# Shaping a nanobody against a Bauldia Hpt domain-containing protein

The target is an Hpt domain-containing protein from Bauldia.

Target sequence: MSLHDAPPATSRRRLDAHRRPPIDMEHLKRQTFGDAELERRVLALFSREALRLVEKLKTTEAIDQRREVAHAIVGSARNVGAFPMADLAAQIEQSHAPVAGRLKALEQSVARTRDFISQYLGEG

Starting nanobody, numbered sequentially along the chain: QVQLQESGGGLVQAGGSLRLTCALSERLSSDYVLGWFRQPPGKEREFVASLLVEDGRTHYTDSVKGRFTISRDNAENTLYLQMNSLKTEDTAVYYCAAAHLLNWPGSDSSAYWGQGTQVTVSS

Structure prediction before any mutation:
Amino acid sequence: MSLHDAPPATSRRRLDAHRRPPIDMEHLKRQTFGDAELERRVLALFSREALRLVEKLKTTEAIDQRREVAHAIVGSARNVGAFPMADLAAQIEQSHAPVAGRLKALEQSVARTRDFISQYLGEG
Amino acid sequence: QVQLQESGGGLVQAGGSLRLTCALSERLSSDYVLGWFRQPPGKEREFVASLLVEDGRTHYTDSVKGRFTISRDNAENTLYLQMNSLKTEDTAVYYCAAAHLLNWPGSDSSAYWGQGTQVTVSS
């Protein structure tokens, strides 16, 4: 795997994850060719889609459907450079156990990421 | 589900021109990007040009700017790459691709790819 995250162990060992930006902007700029207008459109679209998907995940009861929604989050998050979110979604995708705690962490990551995007785009 | 088919490749002398065509089997939503990639001999596949479905914005890798033009015919659901002033460095298999904006440039499983068309530029 291409992910090089520090393990999420103690209070904050989580400091490594806690201090990572919600989106790796260097990655995103490469994906968007340095085109600021495209970058803004991708960020706005991702902010809406991430919220929609995590809310759908919260109401999805079947394990296979939950895995599909989590997989969609993983894919789009990795592509735009939202690697902390992608890591949390991947944990849900791979889990056969109850996921309530992991889902809460993912919701918090989505909210944090959306706040970052809002500030970056000057919405507010 | 979307099938892409390239055509128009071939052998051409340096300085010449070719026009690549990509037929799409169905219309894609405005959140999609269409584009061309190429794989030179012995190298990894690289980005060439893209066109956003919503507004037609285009992007080009630096080495082809001013020489290549990406365009689309919405009525025929067809993407084009007009290649002028060809150089031997342009020799590659050229691929048409389509992906949702959030998945661009796309992994193998998240994007639609054509089979490729060979372009060979001789000196």

All structures and binding outcomes here are computed rather than measured, and may be mistaken.

## 1. W104→Y + P105→I

For W104→Y + P105→I, the model predicts greatly impaired binding. In the starting design, our first incumbent, W104 in CDR3 makes a backbone hydrogen bond to target N79. Tyrosine holds no steady contact, although the neighbouring isoleucine packs against target Q31. Losing a backbone bond suggests a shifted loop, for which either mutation could be responsible.

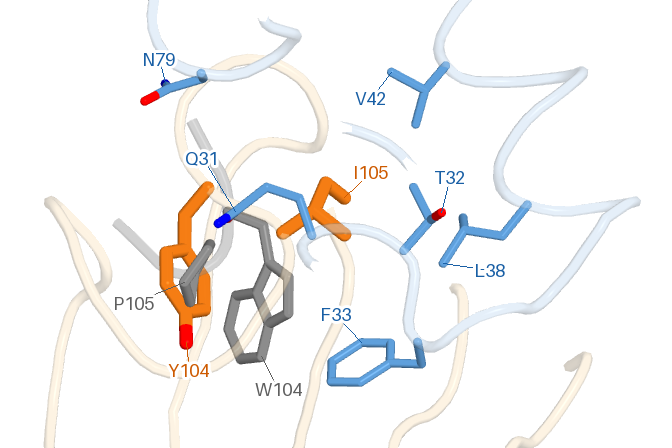
W104→Y + P105→I near target Q31, F33 and N79, with old side chains gray, new ones orange and target residues blue. These views use one predicted model apiece and draw its polar contacts as dashes; the text follows the consensus of the predictions, so the two can differ.

## 2. S50→G + H100→L

The binder with S50→G + H100→L is a weaker predicted hit than the incumbent. S50 in CDR2 grazes target F33, and H100 in CDR3 grazes target L45; neither replacement keeps a lasting contact. These light touches may matter, or the original residues may support their loops.

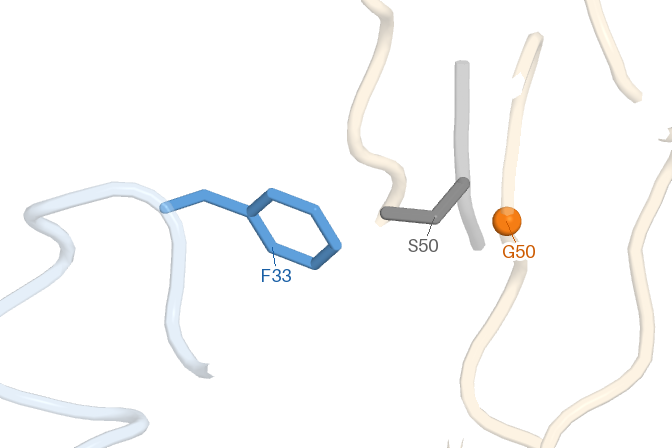
S50→G beside target F33.

## 3. W104→E

If W104→E is introduced, the computed verdict is severe impairment. The incumbent bonds to target N79 through this residue's backbone, whereas the mutant cannot be reliably placed on the target. Glutamate has the same backbone atoms, so the large aromatic side chain plausibly helps position CDR3.

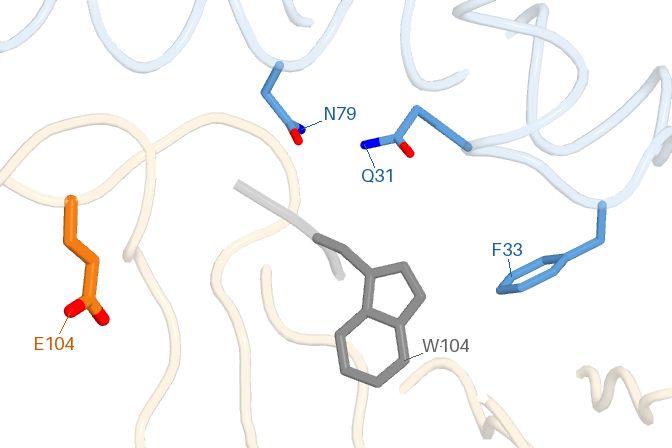
W104→E, laid onto the incumbent's pose, near target Q31, F33 and N79.

## 4. N103→Y

The predicted effect of N103→Y on affinity is beneficial. Asparagine at this CDR3 position only brushes target G75, S76 and N79. Tyrosine lies against G75 and S76 and hydrogen-bonds to the backbone of target A72, while binder H100 gains packing on target L45.

Small residues leave a helix surface open, which probably lets the flat ring settle close and its hydroxyl reach the main chain. This mutant becomes the incumbent.

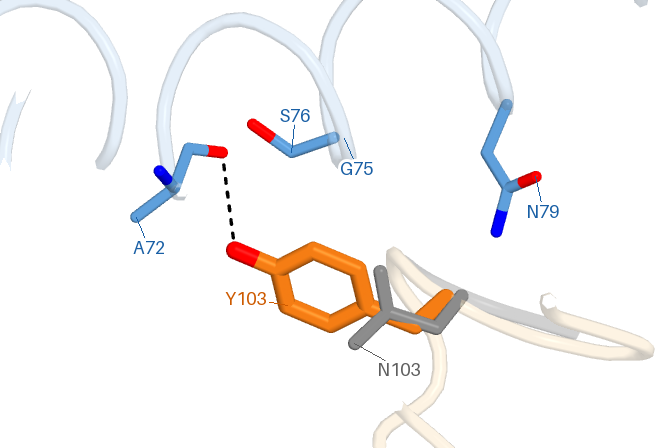
N103→Y with target A72, G75, S76 and N79.

## 5. H59→V

Swap in H59→V and the modelled binder ends up much weaker. Histidine in CDR2 both rests against target F33 and hydrogen-bonds to target D35. Valine, shorter and nonpolar, scarcely reaches F33 and cannot make that bond. Added packing of binder L102 on target S76 apparently fails to compensate.

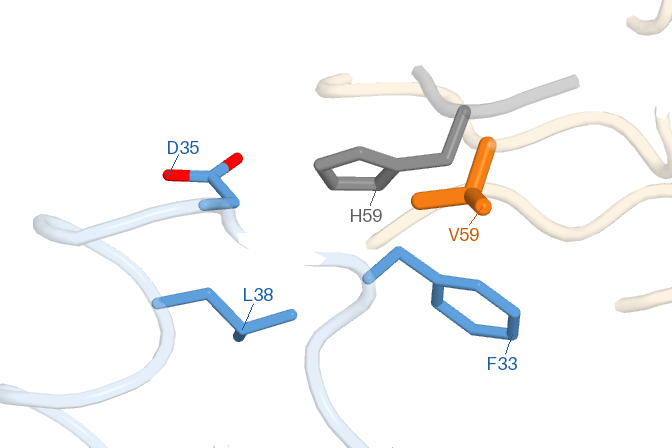
H59→V with target F33, D35 and L38.

## 6. S109→D

Carrying S109→D, the nanobody is predicted to bind much like the incumbent. Serine in CDR3 has no settled contact, and aspartate adds a hydrogen bond to target H71. Such a bond may only repay the cost of displacing water. The incumbent stays.

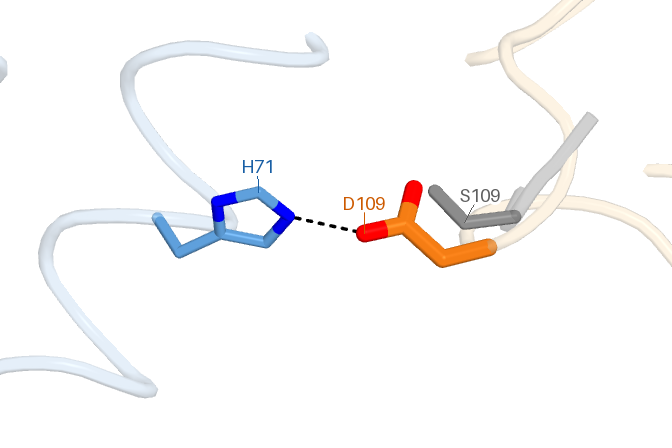
S109→D beside target H71.

## 7. D108→P

For D108→P, the model returns essentially unaltered binding. Neither residue at this CDR3 position steadily engages the target. Elsewhere, binder G106 gains a backbone hydrogen bond to target N79, and binder R57 loses packing against target E37. The changes may offset each other, and the incumbent is retained.

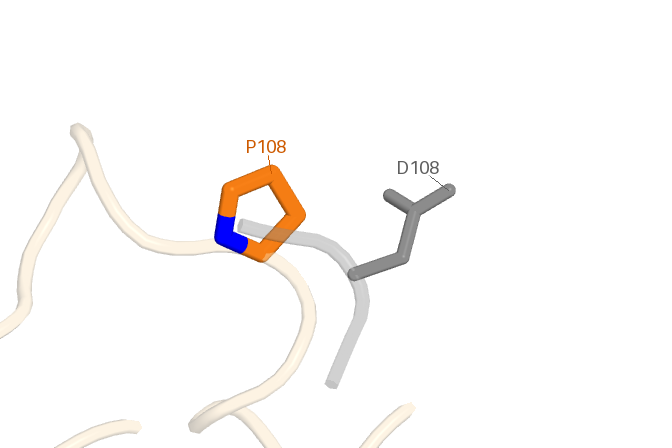
D108→P, with no target residue near enough to draw.

## 8. L102→Q

With L102→Q, the binder is a far weaker predicted hit than the incumbent. This CDR3 leucine nestles against target L45, F46 and E49. Glutamine keeps E49 and the backbone bond to target N79, but gives up both hydrophobic partners, suggesting that an amide suits this patch poorly. Binder D31 also leaves target L45, and binder Y103 loses its bond to target A72.

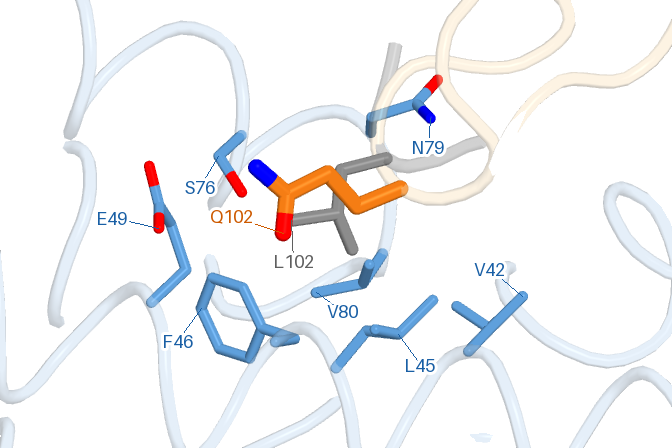
L102→Q among target L45, F46, E49 and N79.

## 9. L102→I + G106→L

If L102→I + G106→L is introduced into CDR3, the predicted verdict is impairment. Isoleucine keeps leucine's partners and adds target S76, while position 106 has no steady contact before or after. However, binder L101 parts from target V42, and the bond from binder Y103 to target A72 disappears. Isoleucine's branching or the loss of glycine's flexibility may distort the loop.

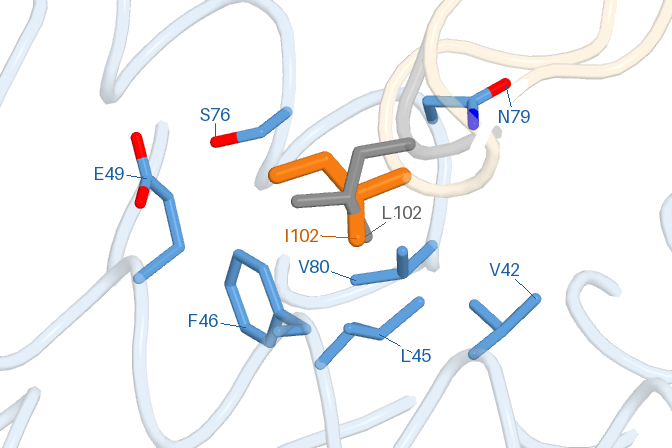
L102→I among target V42, L45, F46, E49 and S76.

## 10. D31→L + S50→L

The expected effect of D31→L + S50→L on affinity is detrimental. In CDR1, leucine preserves D31's packing on target L45 but forfeits its salt bridge to target R41. Binder S30 also loses its backbone bond to R41, and binder H100 its packing on L45. Binder L50 now presses on target F33, and binder L102 on target S76, but the losses seem to outweigh these gains. Neither mutation can be singled out.

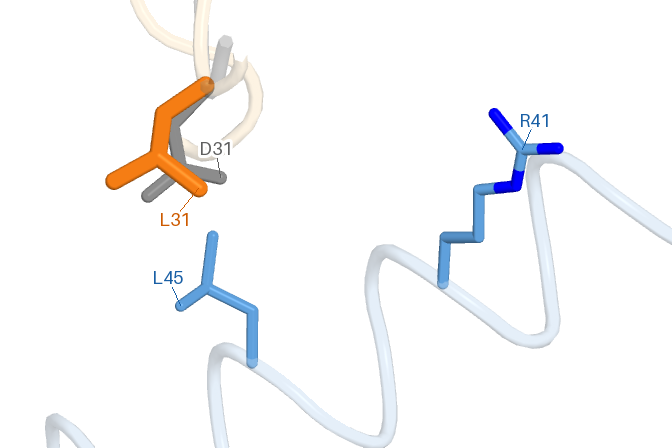
D31→L with target R41 and L45.

## 11. D31→E

Swap in D31→E and predicted binding ends up about level with the incumbent's. Glutamate still touches target L45 but no longer forms the salt bridge to target R41. That particular bridge therefore looks dispensable, at least when the negative charge and the other contacts with R41 remain. The mutation is not kept.

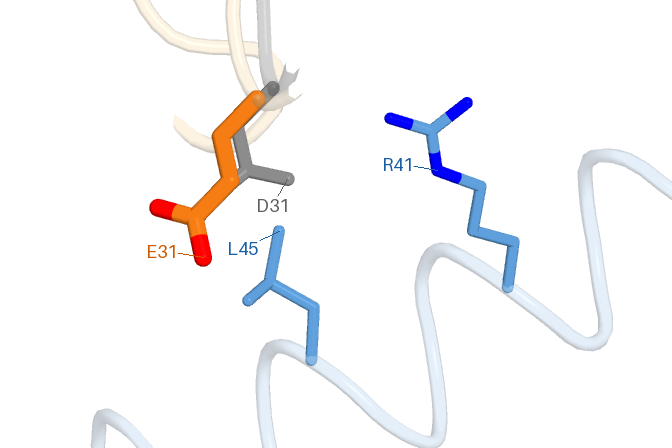
D31→E with target R41 and L45.

## 12. L102→G

Carrying L102→G, the nanobody is expected to bind far more weakly than the incumbent. Glycine removes the side chain that meets target L45, F46 and E49, and no dependable bound arrangement emerges. Lost hydrophobic packing and a looser loop are both plausible causes.

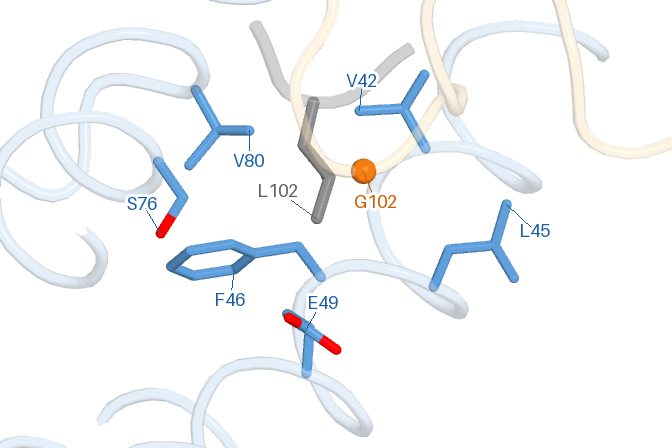
L102→G among target L45, F46 and E49.

## 13. L101→F

For L101→F, the model gives sharply impaired binding. This CDR3 leucine contacts L38, R41, V42 and L45 along a target helix; phenylalanine retains only V42 and L45. Binder S30 and Y103 lose their hydrogen bonds, and binder D31 its packing, although binder W104 gains target F33. The ring seems too bulky to sit here without disturbing its neighbours.

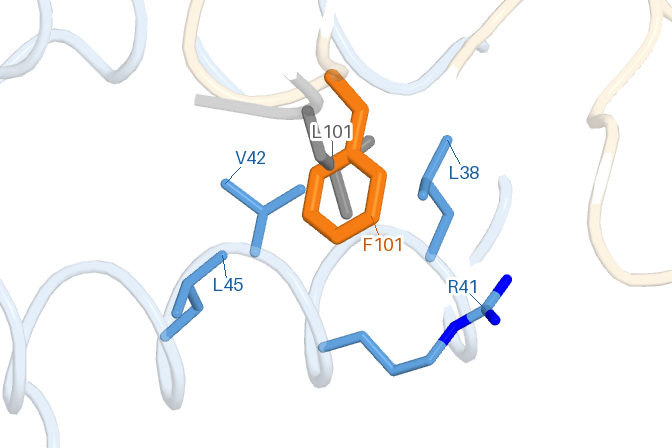
L101→F against target L38, R41, V42 and L45.

## 14. H59→W + L102→W

The binder with H59→W + L102→W is a much weaker computed hit than the incumbent. The original residues engage target F33 and D35, and target L45, F46 and E49, respectively. With two tryptophans, the model finds no convincing pose. Crowding is a reasonable guess, but it cannot be assigned to either site.

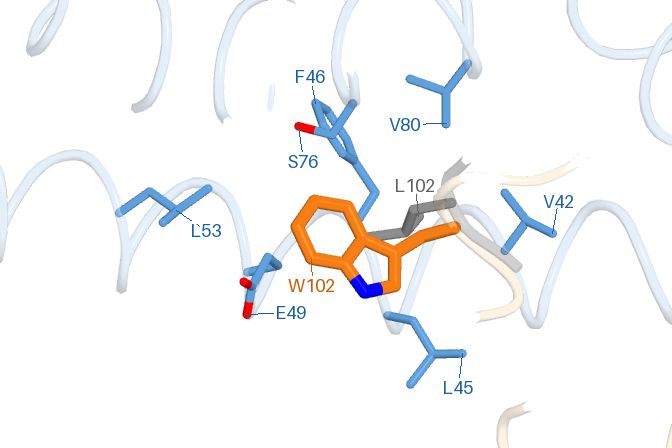
L102→W among target L45, F46, E49 and L53.

## 15. L34→V + D108→P

If L34→V + D108→P is introduced, the computed verdict is improvement. Neither position, in CDR1 and CDR3 respectively, holds a target contact before or after. Yet binder P105 gains packing on target Q31 and binder G106 a backbone bond to target N79, while binder D31 leaves target L45.

Proline alone gives the G106 bond without benefit in mutant 7, so valine appears to contribute, by itself or with proline, perhaps by adjusting how the loops sit. Both mutations pass into the new incumbent.

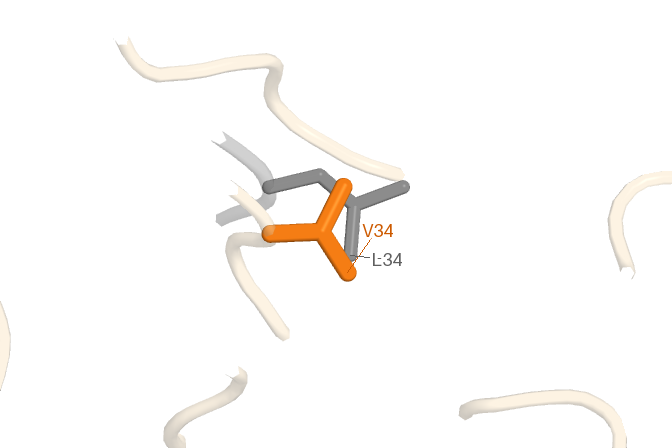
L34→V, with no target residue near enough to draw.

## 16. S50→D + L102→R

The predicted effect of S50→D + L102→R on affinity is strongly detrimental. Aspartate, like serine, merely skims target F33. Arginine forms a salt bridge with target E49 and keeps the backbone bond to target N79, but abandons target L45 and F46. Binder L101 also loses target L38 and V42, and binder Y103 its bond to target A72. A charge pair seems a poor exchange for hydrophobic packing, though aspartate may share the blame.

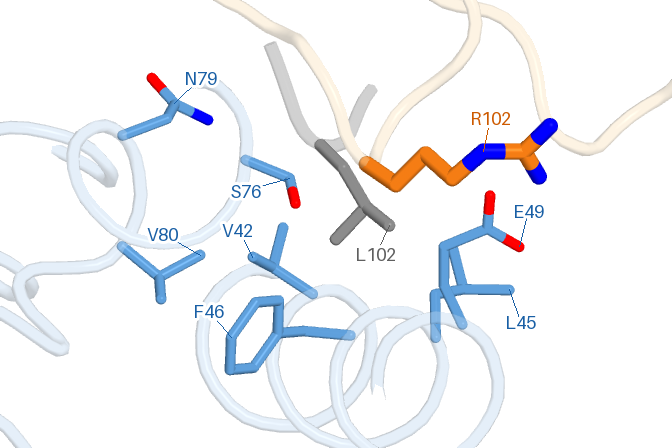
L102→R among target L45, F46, E49 and N79.

## 17. L52→F + L101→Y

Swap in L52→F + L101→Y and the modelled binder ends up far weaker. In CDR2, phenylalanine maintains leucine's contact with target L38. Tyrosine at 101 keeps only target V42 and L45, echoing mutant 13 and again suggesting that a ring fits badly, although it is not tested alone. Target R41 gains a salt bridge from binder D55 but loses the binder's S30 hydrogen bond, D31 salt bridge and E54 packing.

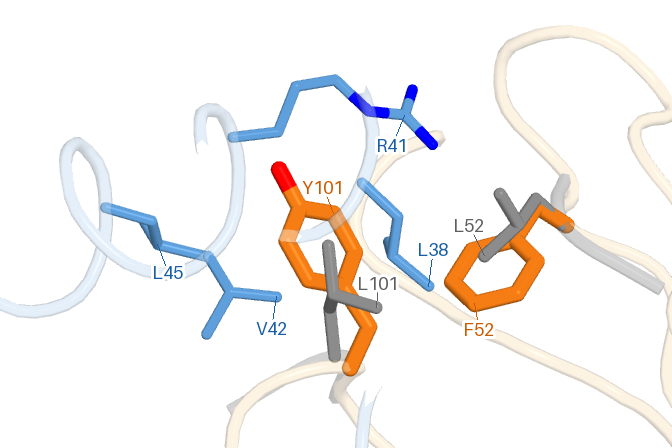
L52→F + L101→Y against target L38, R41, V42 and L45.

## 18. S109→D

Carrying S109→D, the nanobody is predicted to bind more strongly than the incumbent. Serine and aspartate both make only glancing contact with target H71, so the contacts do not explain the gain. The same mutation is neutral in mutant 6, which suggests that its value depends on binder V34, P108 or both. It is kept.

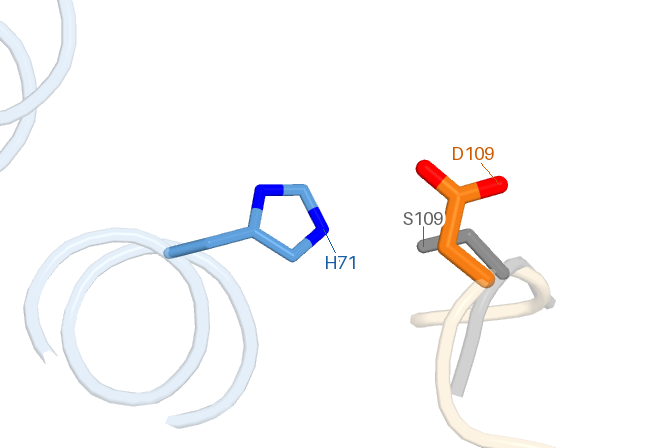
S109→D beside target H71.

## What this target wants from a binder

The best design is mutant 18, carrying L34→V + N103→Y + D108→P + S109→D. It is predicted to bind far better than the start, with a confidently modelled interface.

Final sequence: QVQLQESGGGLVQAGGSLRLTCALSERLSSDYVVGWFRQPPGKEREFVASLLVEDGRTHYTDSVKGRFTISRDNAENTLYLQMNSLKTEDTAVYYCAAAHLLYWPGSPDSAYWGQGTQVTVSS

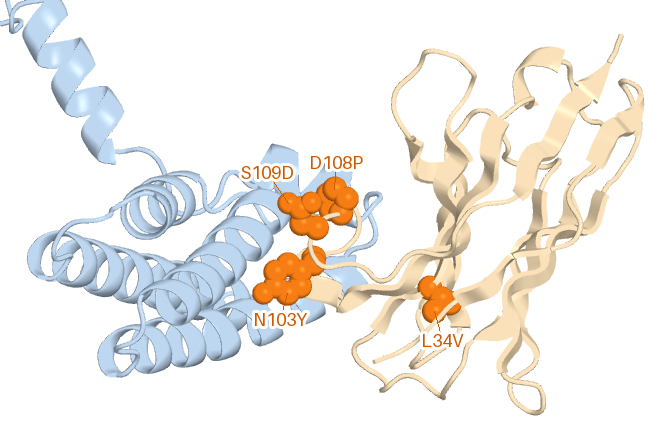
The final complex, with the target pale blue, the binder pale orange and side chains that differ from the start as orange spheres.

The predictions favor leucines at binder positions 101 and 102, covering the target's hydrophobic L38, V42, L45 and F46. Beside them, they favor tyrosine at 103 against target A72, G75 and S76, and tryptophan at 104 in a loop whose backbone bonds to target N79. Binder H59 supplies a polar ring for target F33 and D35. Complementary charges surround this core: binder D31 and E54 meet target R41, with either acid tolerated at 31, and binder R57 meets target D35 and E37.

The models disfavor aromatic rings at binder position 101, polar or tiny residues at 102, valine at 59 and glutamate at 104. They reward V34, P108 and D109 in combination, even though these residues hardly touch the target.